Designing a minibinder against a bacterial HEPN domain-containing protein

Target sequence: MDIQKVKNYWLEEAEDDLRVMYHLFESRDYSYALFFGHLTAEKILKALYVVRNKEHAPYSHNLERVAVLSGIELTDDMSSQLEKISRYNIESRYPDDMREFRKLCTEEFTQNEISQIEEIFKWVRSMLI

Starting binder sequence: MKKKTVEDYAYEMYEAGSFKELGLVAAEALDSGTLTHEEVRKYLEALAEGDKSVFEPYIKARQ

Structure prediction before any mutation:
Amino acid sequence: MDIQKVKNYWLEEAEDDLRVMYHLFESRDYSYALFFGHLTAEKILKALYVVRNKEHAPYSHNLERVAVLSGIELTDDMSSQLEKISRYNIESRYPDDMREFRKLCTEEFTQNEISQIEEIFKWVRSMLI
Amino acid sequence: MKKKTVEDYAYEMYEAGSFKELGLVAAEALDSGTLTHEEVRKYLEALAEGDKSVFEPYIKARQ
């Protein structure tokens, strides 16, 4: 297995989803933005997992678990943030589900969550050296 | 190389089968400058409300 190639796959996927998150926030599509924000966080953590464990990332959507398996010592605050972001993994094609989630995603709430996702992304990326 | 039109992107957003696909199509349209943020918002709001009328001209063009 080419560790750098597999790591770069996850990193590039995370970077693409981060860019999508920004676009959707600019369009004021806040729930969509946060859905992509959770994808970004998941993928950057999987990139770290690959580098640290020298194997393919686990098939898991639990951000806390992937972080711990990647050697991150989580503070209580970080653990709470990752658990919350994991909950943005809402997959639905139906308008009713989108409407419910959109009600939760105000501009202020979404901006705060994006800031947390950006901090996580930058922090984990710095570890991919 | 063929540049996608406004109609192409609107149809692709209508046909998207998942939130992931929908967001990727919208981002591509914004990156290329083919759709504005206001147009993307309009289409995403229509999809969230189940309002197909916004897409009807694009559906007919593809029949």

All structures and outcomes here were computed rather than measured, with binding judged from predicted interfaces.

The first variant carried E45M, and it ranked lower than the starting design. Glu45, in the binder's third helix, had only grazed the target's Arg102, and with methionine there the complex could not be modelled reliably. Removing a negative charge near an arginine may have cost some attraction.

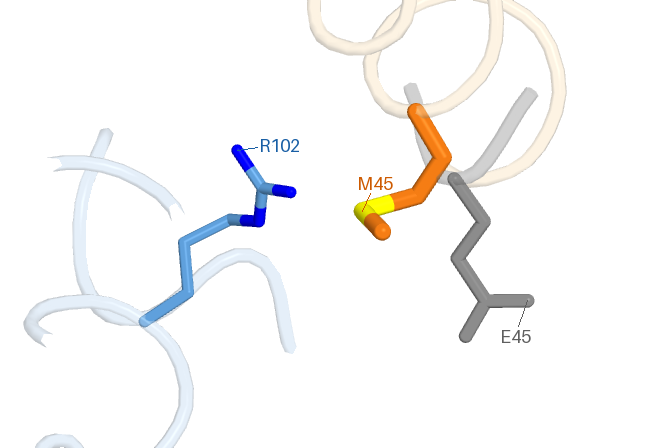
E45M beside the target's Arg102, with the old side chain in gray, the new one in orange and target residues in blue. In every panel, a dashed line is a polar contact in that particular model; the text goes by what most predictions agree on, which may be fewer bonds.

With R41L, computed binding went down sharply. Arg41, also in the third helix, had rested against the target's Arg28 and hydrogen-bonded to its backbone, despite their like charges. Leucine's side chain cannot make that bond, which may be why the variant found no dependable placement.

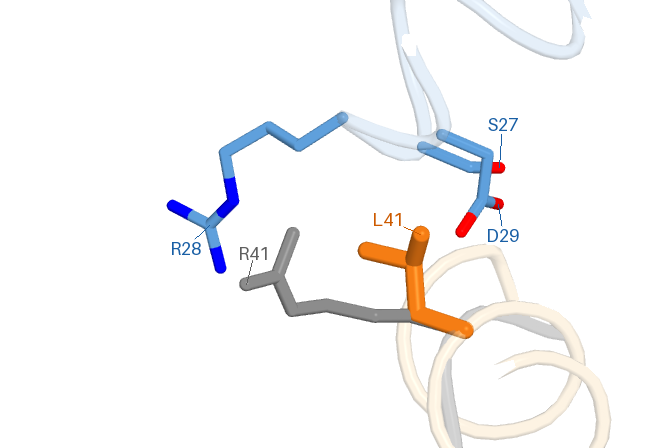
R41L, laid onto the earlier design's pose, with the target's Ser27, Arg28 and Asp29.

The mutation H37S was predicted to destabilize the complex severely. The binder's His37 had lain against the target's Glu26 and Ser27, whereas the serine variant's position was uncertain. Serine is polar too, but probably too short to cover the surface that the ring had covered.

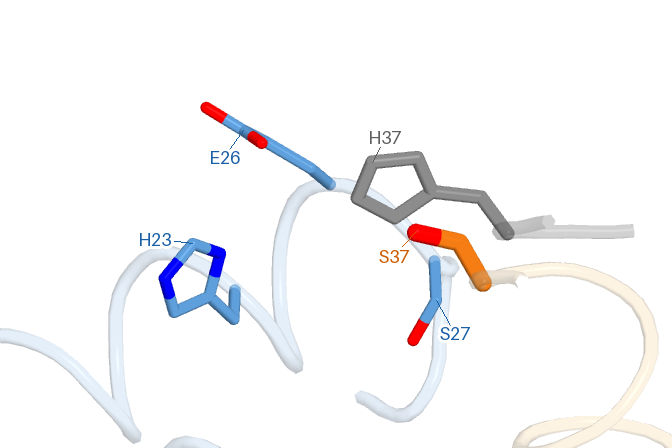
H37S with the target's His23, Glu26 and Ser27.

L30D scored far below the starting design. Leu30, in the binder's second helix, had leaned on the target's His23, and no reliable complex emerged once it was replaced. Aspartate offers little nonpolar surface to a ring, is costly to shield from water and favors helices less, any of which could have contributed.

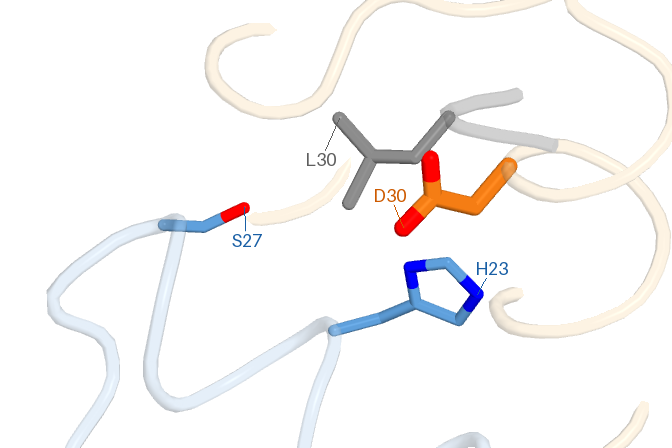
L30D with the target's His23 and Ser27.

L47E left computed binding about the same. Leu47, in the binder's third helix, had no consistent contact with the target, and glutamate only brushed the target's Tyr32. This peripheral position appeared to tolerate a charge without gaining from it, and the mutation was not kept.

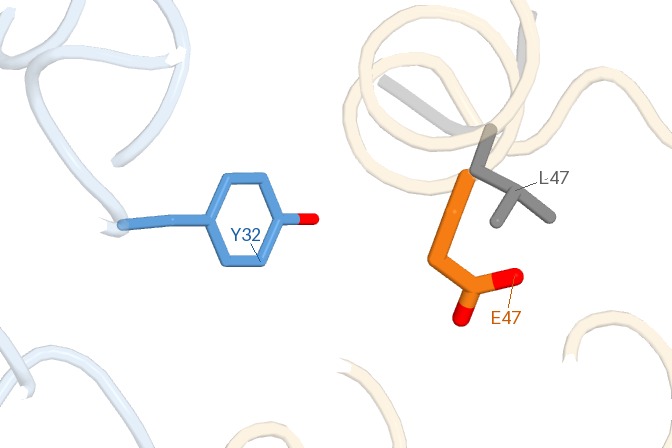
L47E near the target's Tyr32.

Under G23S, the modelled interface deteriorated greatly. Gly23, in the binder's second helix, had been in light contact with the target's Val20 and Phe36, and the serine variant could not be placed with confidence. Glycine lets a helix approach a surface very closely, so even a small side chain may have been an obstruction.

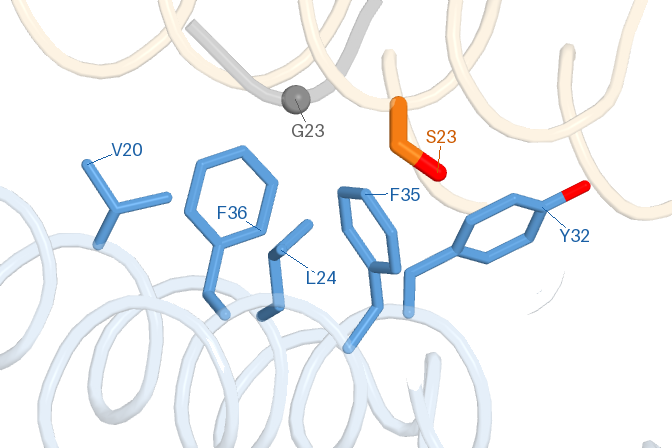
G23S with the target's Val20, Leu24, Tyr32, Phe35 and Phe36.

The E49W variant ranked lower. Like Glu45, the binder's Glu49 had made a glancing contact with the target's Arg102, and replacing it left the arrangement of the complex in doubt. Tryptophan can stack against arginine, but here a flexible, oppositely charged side chain seemed the better partner.

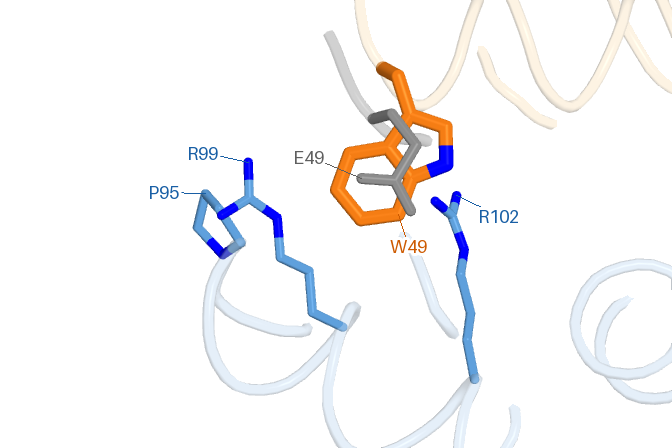
E49W with the target's Pro95, Arg99 and Arg102.

Computed binding went down with V40T. Val40, in the binder's third helix, had lightly touched the target's Ser27 and Asp29, while the threonine variant gave no trustworthy model of the complex. The two side chains have nearly the same shape, so trading a methyl group for a hydroxyl was the likely cause.

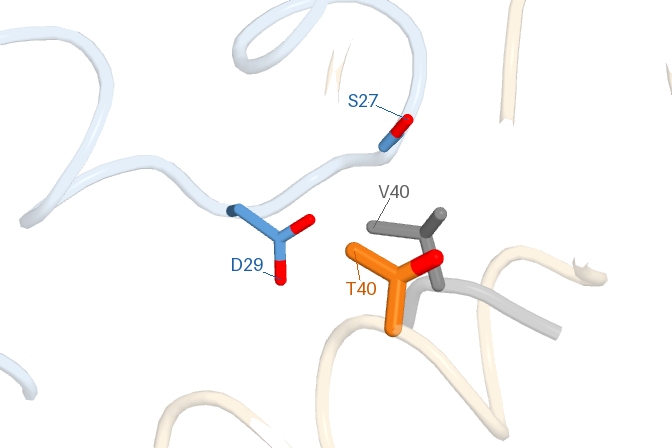
V40T with the target's Ser27 and Asp29.

E45Y scored far below the starting design. The faint contact between the binder's Glu45 and the target's Arg102 again gave way to an unreliable model. Methionine and tyrosine both removed the charge, and the rigid ring may also have been harder to accommodate, although so light a contact does not fully explain the loss.

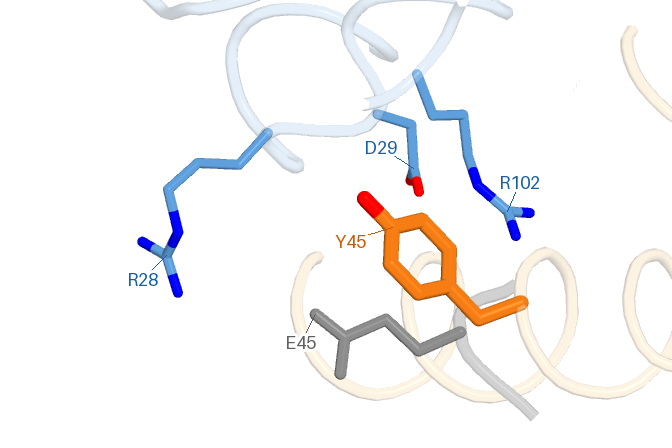
E45Y with the target's Arg28, Asp29 and Arg102.

G17I was predicted to destabilize the complex. Gly17 sat in a binder loop with no lasting target contact, so the contacts do not explain the result or the variant's uncertain placement. One possibility is that the loop needed a backbone conformation open to glycine but unfavorable for isoleucine.

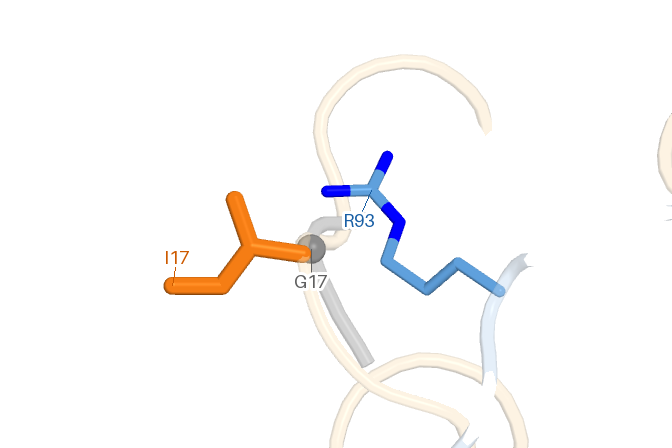
G17I with the target's Arg93.

With L44F, the modelled interface improved. Leu44, in the binder's third helix, had sat against the target's Asp29 and Tyr32. Phenylalanine kept both contacts and also reached the target's Leu24, suggesting that the broader ring filled nonpolar space that leucine had left open. This variant became the working design.

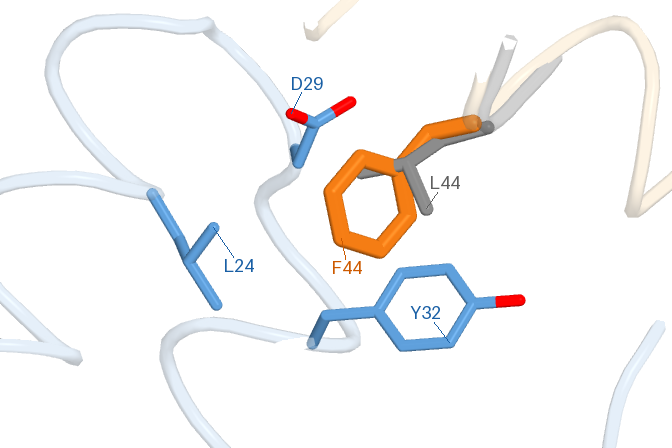
L44F with the target's Leu24, Asp29 and Tyr32.

Adding L22I to the working design sent computed binding down steeply. Leu22, in the binder's second helix, had only skimmed the target's Tyr32 in this design, yet the isoleucine variant could not be positioned reliably. Isoleucine has the same size but branches next to the backbone, which may have disturbed the helix or its fit within the binder.

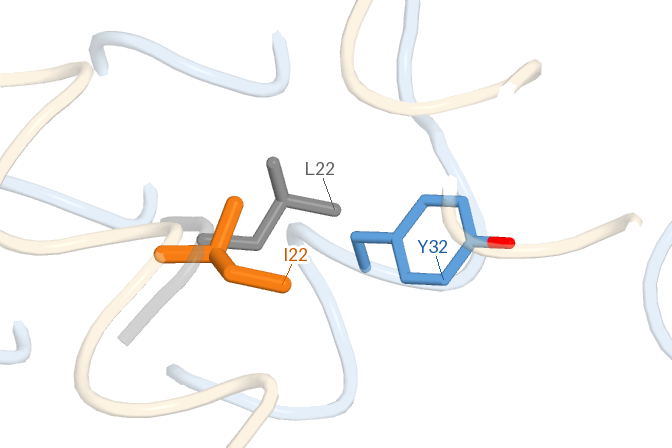
L22I beside the target's Tyr32.

V40T, now made in the design carrying Phe44, ranked lower than that design. The binder's Val40 had been seated against the target's Ser27, whereas threonine made only light contacts with Ser27 and Asp29. As before, the hydroxyl appeared to be a poor substitute for a methyl group, even beside polar target residues.

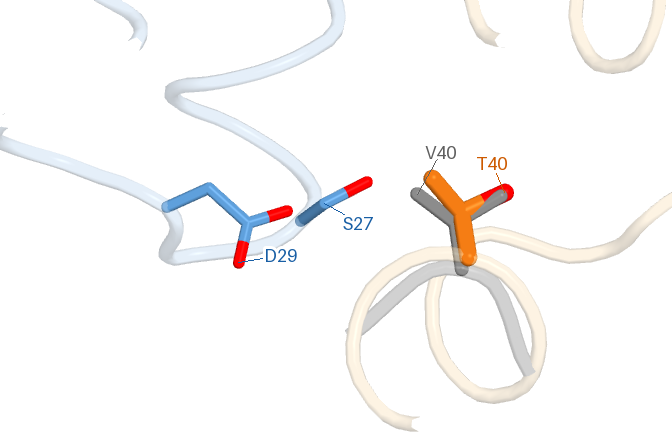
V40T with the target's Ser27 and Asp29.

R41Q scored about level with the working design. The binder's Arg41 had lain against the target's Arg28, and glutamine preserved that contact while removing the like-charge pairing. A positive charge was evidently unnecessary here, but removing it was not enough to help, so the working design retained arginine.

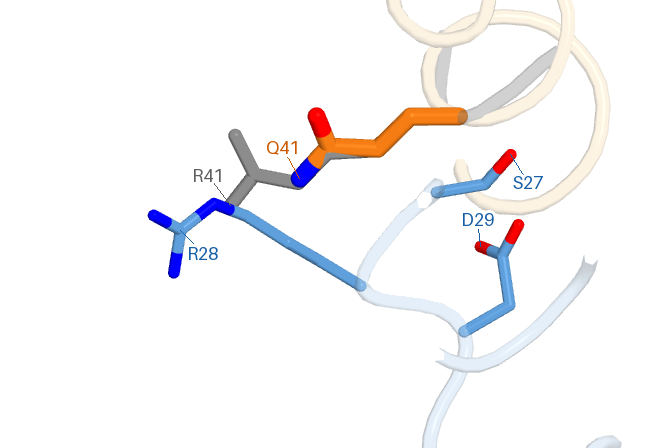
R41Q with the target's Ser27, Arg28 and Asp29.

G23N was predicted to destabilize the complex greatly. The binder's Gly23 had been just within reach of the target's Val20, Leu24 and Phe36, and asparagine left no dependable model of the interface. Together with the serine result, this suggested that the hydrophobic patch had little room, or little tolerance, for a polar side chain.

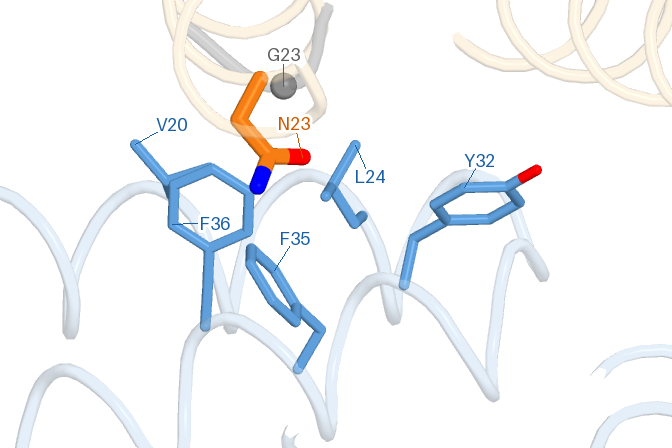
G23N, laid onto the earlier design's pose, with the target's Val20, Leu24, Tyr32, Phe35 and Phe36.

With R41T, the modelled interface deteriorated badly. The binder's Arg41 had supplied contact with the target's Arg28, and the threonine variant's placement was uncertain. Since glutamine had been tolerated and leucine had not, the position seemed to need both polarity and reach, and threonine was probably too short.

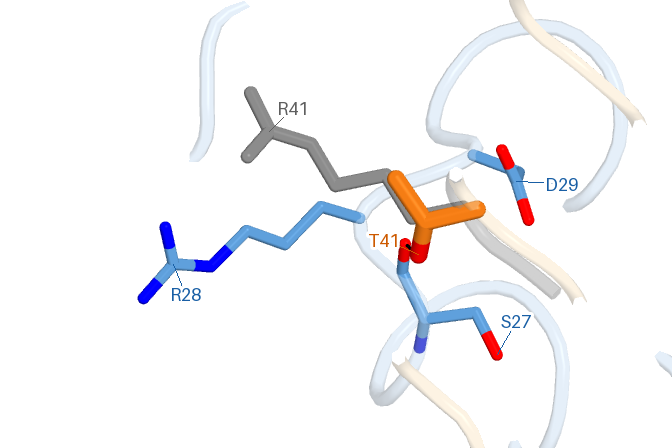
R41T with the target's Ser27, Arg28 and Asp29.

Computed binding went up with F19I. Phe19, in the binder's second helix, had nestled among the target's Tyr32, Phe35, Ile90, Glu91 and Met98, with a backbone hydrogen bond to Glu91. Isoleucine lost the Met98 contact and kept the rest. The contacts alone do not explain the gain, though the smaller hydrophobic side chain may have fitted more comfortably. The working design now carried F19I and L44F.

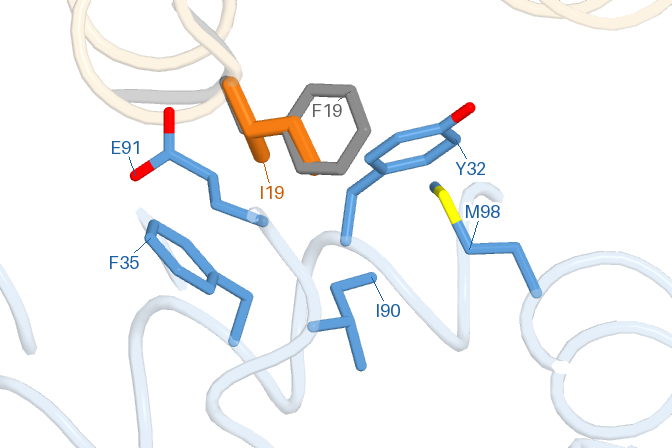
F19I with the target's Tyr32, Phe35, Ile90, Glu91 and Met98.

The R41H variant scored above the working design. In that design, the binder's Arg41 had rested on the target's Arg28 and hydrogen-bonded to its backbone, still pairing like charges. Histidine lay against both Arg28 and Asp29 of the target, and formed hydrogen bonds to Asp29 and the backbone of Ser27. Glutamine had removed the charge without benefit, so these new interactions were the likelier source of the gain. R41H was carried forward.

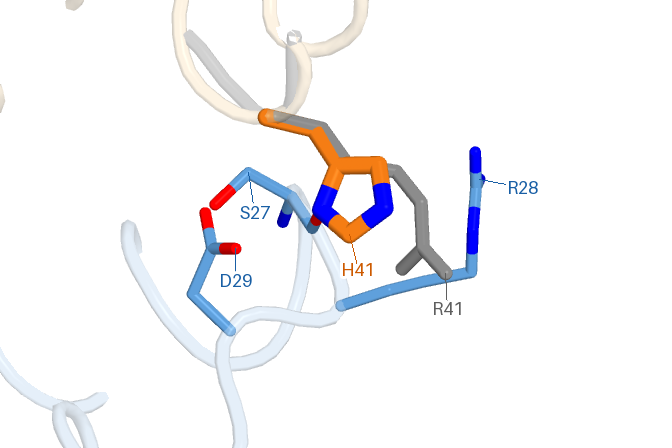
R41H with the target's Ser27, Arg28 and Asp29.

V40A ranked lower than the working design. The binder's Val40 had grazed the target's Ser27 and Asp29, and alanine retained only a faint contact with Asp29. With both a smaller and a more polar replacement faring worse, valine's nonpolar bulk appeared to matter, either at the interface or within the binder.

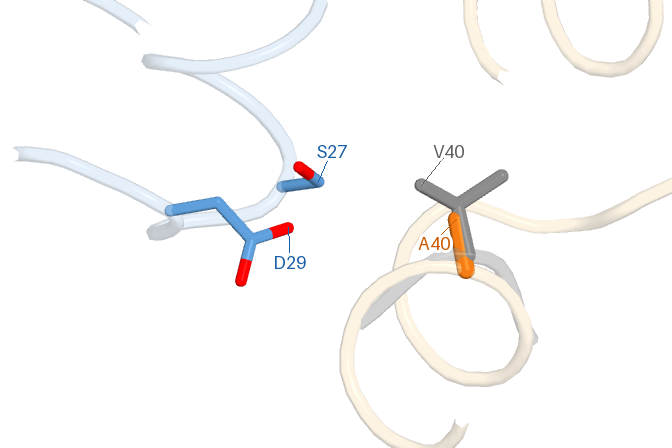
V40A with the target's Ser27 and Asp29.

The best design overall combined F19I, R41H and L44F. It ranked far higher than the starting design, and its interface was predicted with confidence.

Final binder sequence: MKKKTVEDYAYEMYEAGSIKELGLVAAEALDSGTLTHEEVHKYFEALAEGDKSVFEPYIKARQ

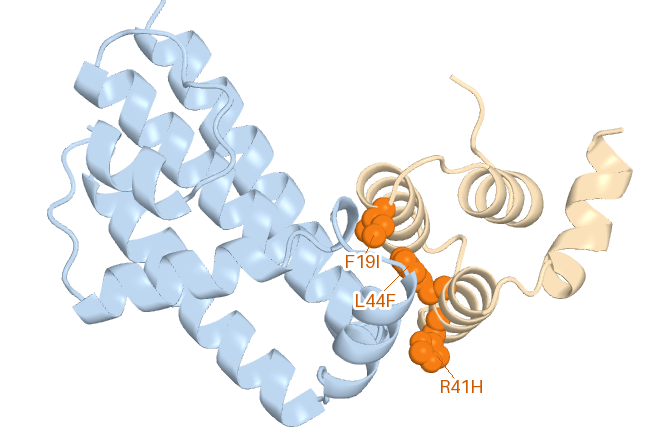
The final complex, with the target in pale blue, the binder in pale orange and the side chains that differ from the start as orange spheres.

For this target, the predictions favored hydrophobic side chains of well-matched shape on the binder's second and third helices. Binder position 19 did better with isoleucine than phenylalanine against the target's Tyr32, Phe35, Ile90 and Glu91, while position 44 did better with phenylalanine than leucine against the target's Leu24, Asp29 and Tyr32. Leu30 was worth keeping against the target's His23, as were the binder's Leu22 and Val40, and its Gly17 and Gly23.

The polar part of the modelled interface favored side chains able to reach the target and form hydrogen bonds. In the final design, the binder's His37 bonded to the target's Glu26, and His41 bonded to Asp29 and the Ser27 backbone. Glutamate was preferred at binder positions 45 and 49, with Glu49 ending in a salt bridge to the target's Arg102.

Other modelled contacts were never tested by mutation. The binder's Leu24 met the target's Phe36, Ala27 met Val20 and His23, Asp31 hydrogen-bonded to His23, and Ala48 met Arg102. The binder's Lys20 lay along the target's Phe35 and Leu39, close to the like charge of Lys43.

The predictions argued against polar side chains at binder position 23, aspartate at 30, isoleucine at 17 or 22, and large uncharged replacements for the glutamates near the target's Arg102. They also disfavored serine at 37, leucine or threonine at 41, and threonine or alanine at 40, where even a light contact with the target did not make the residue free to change.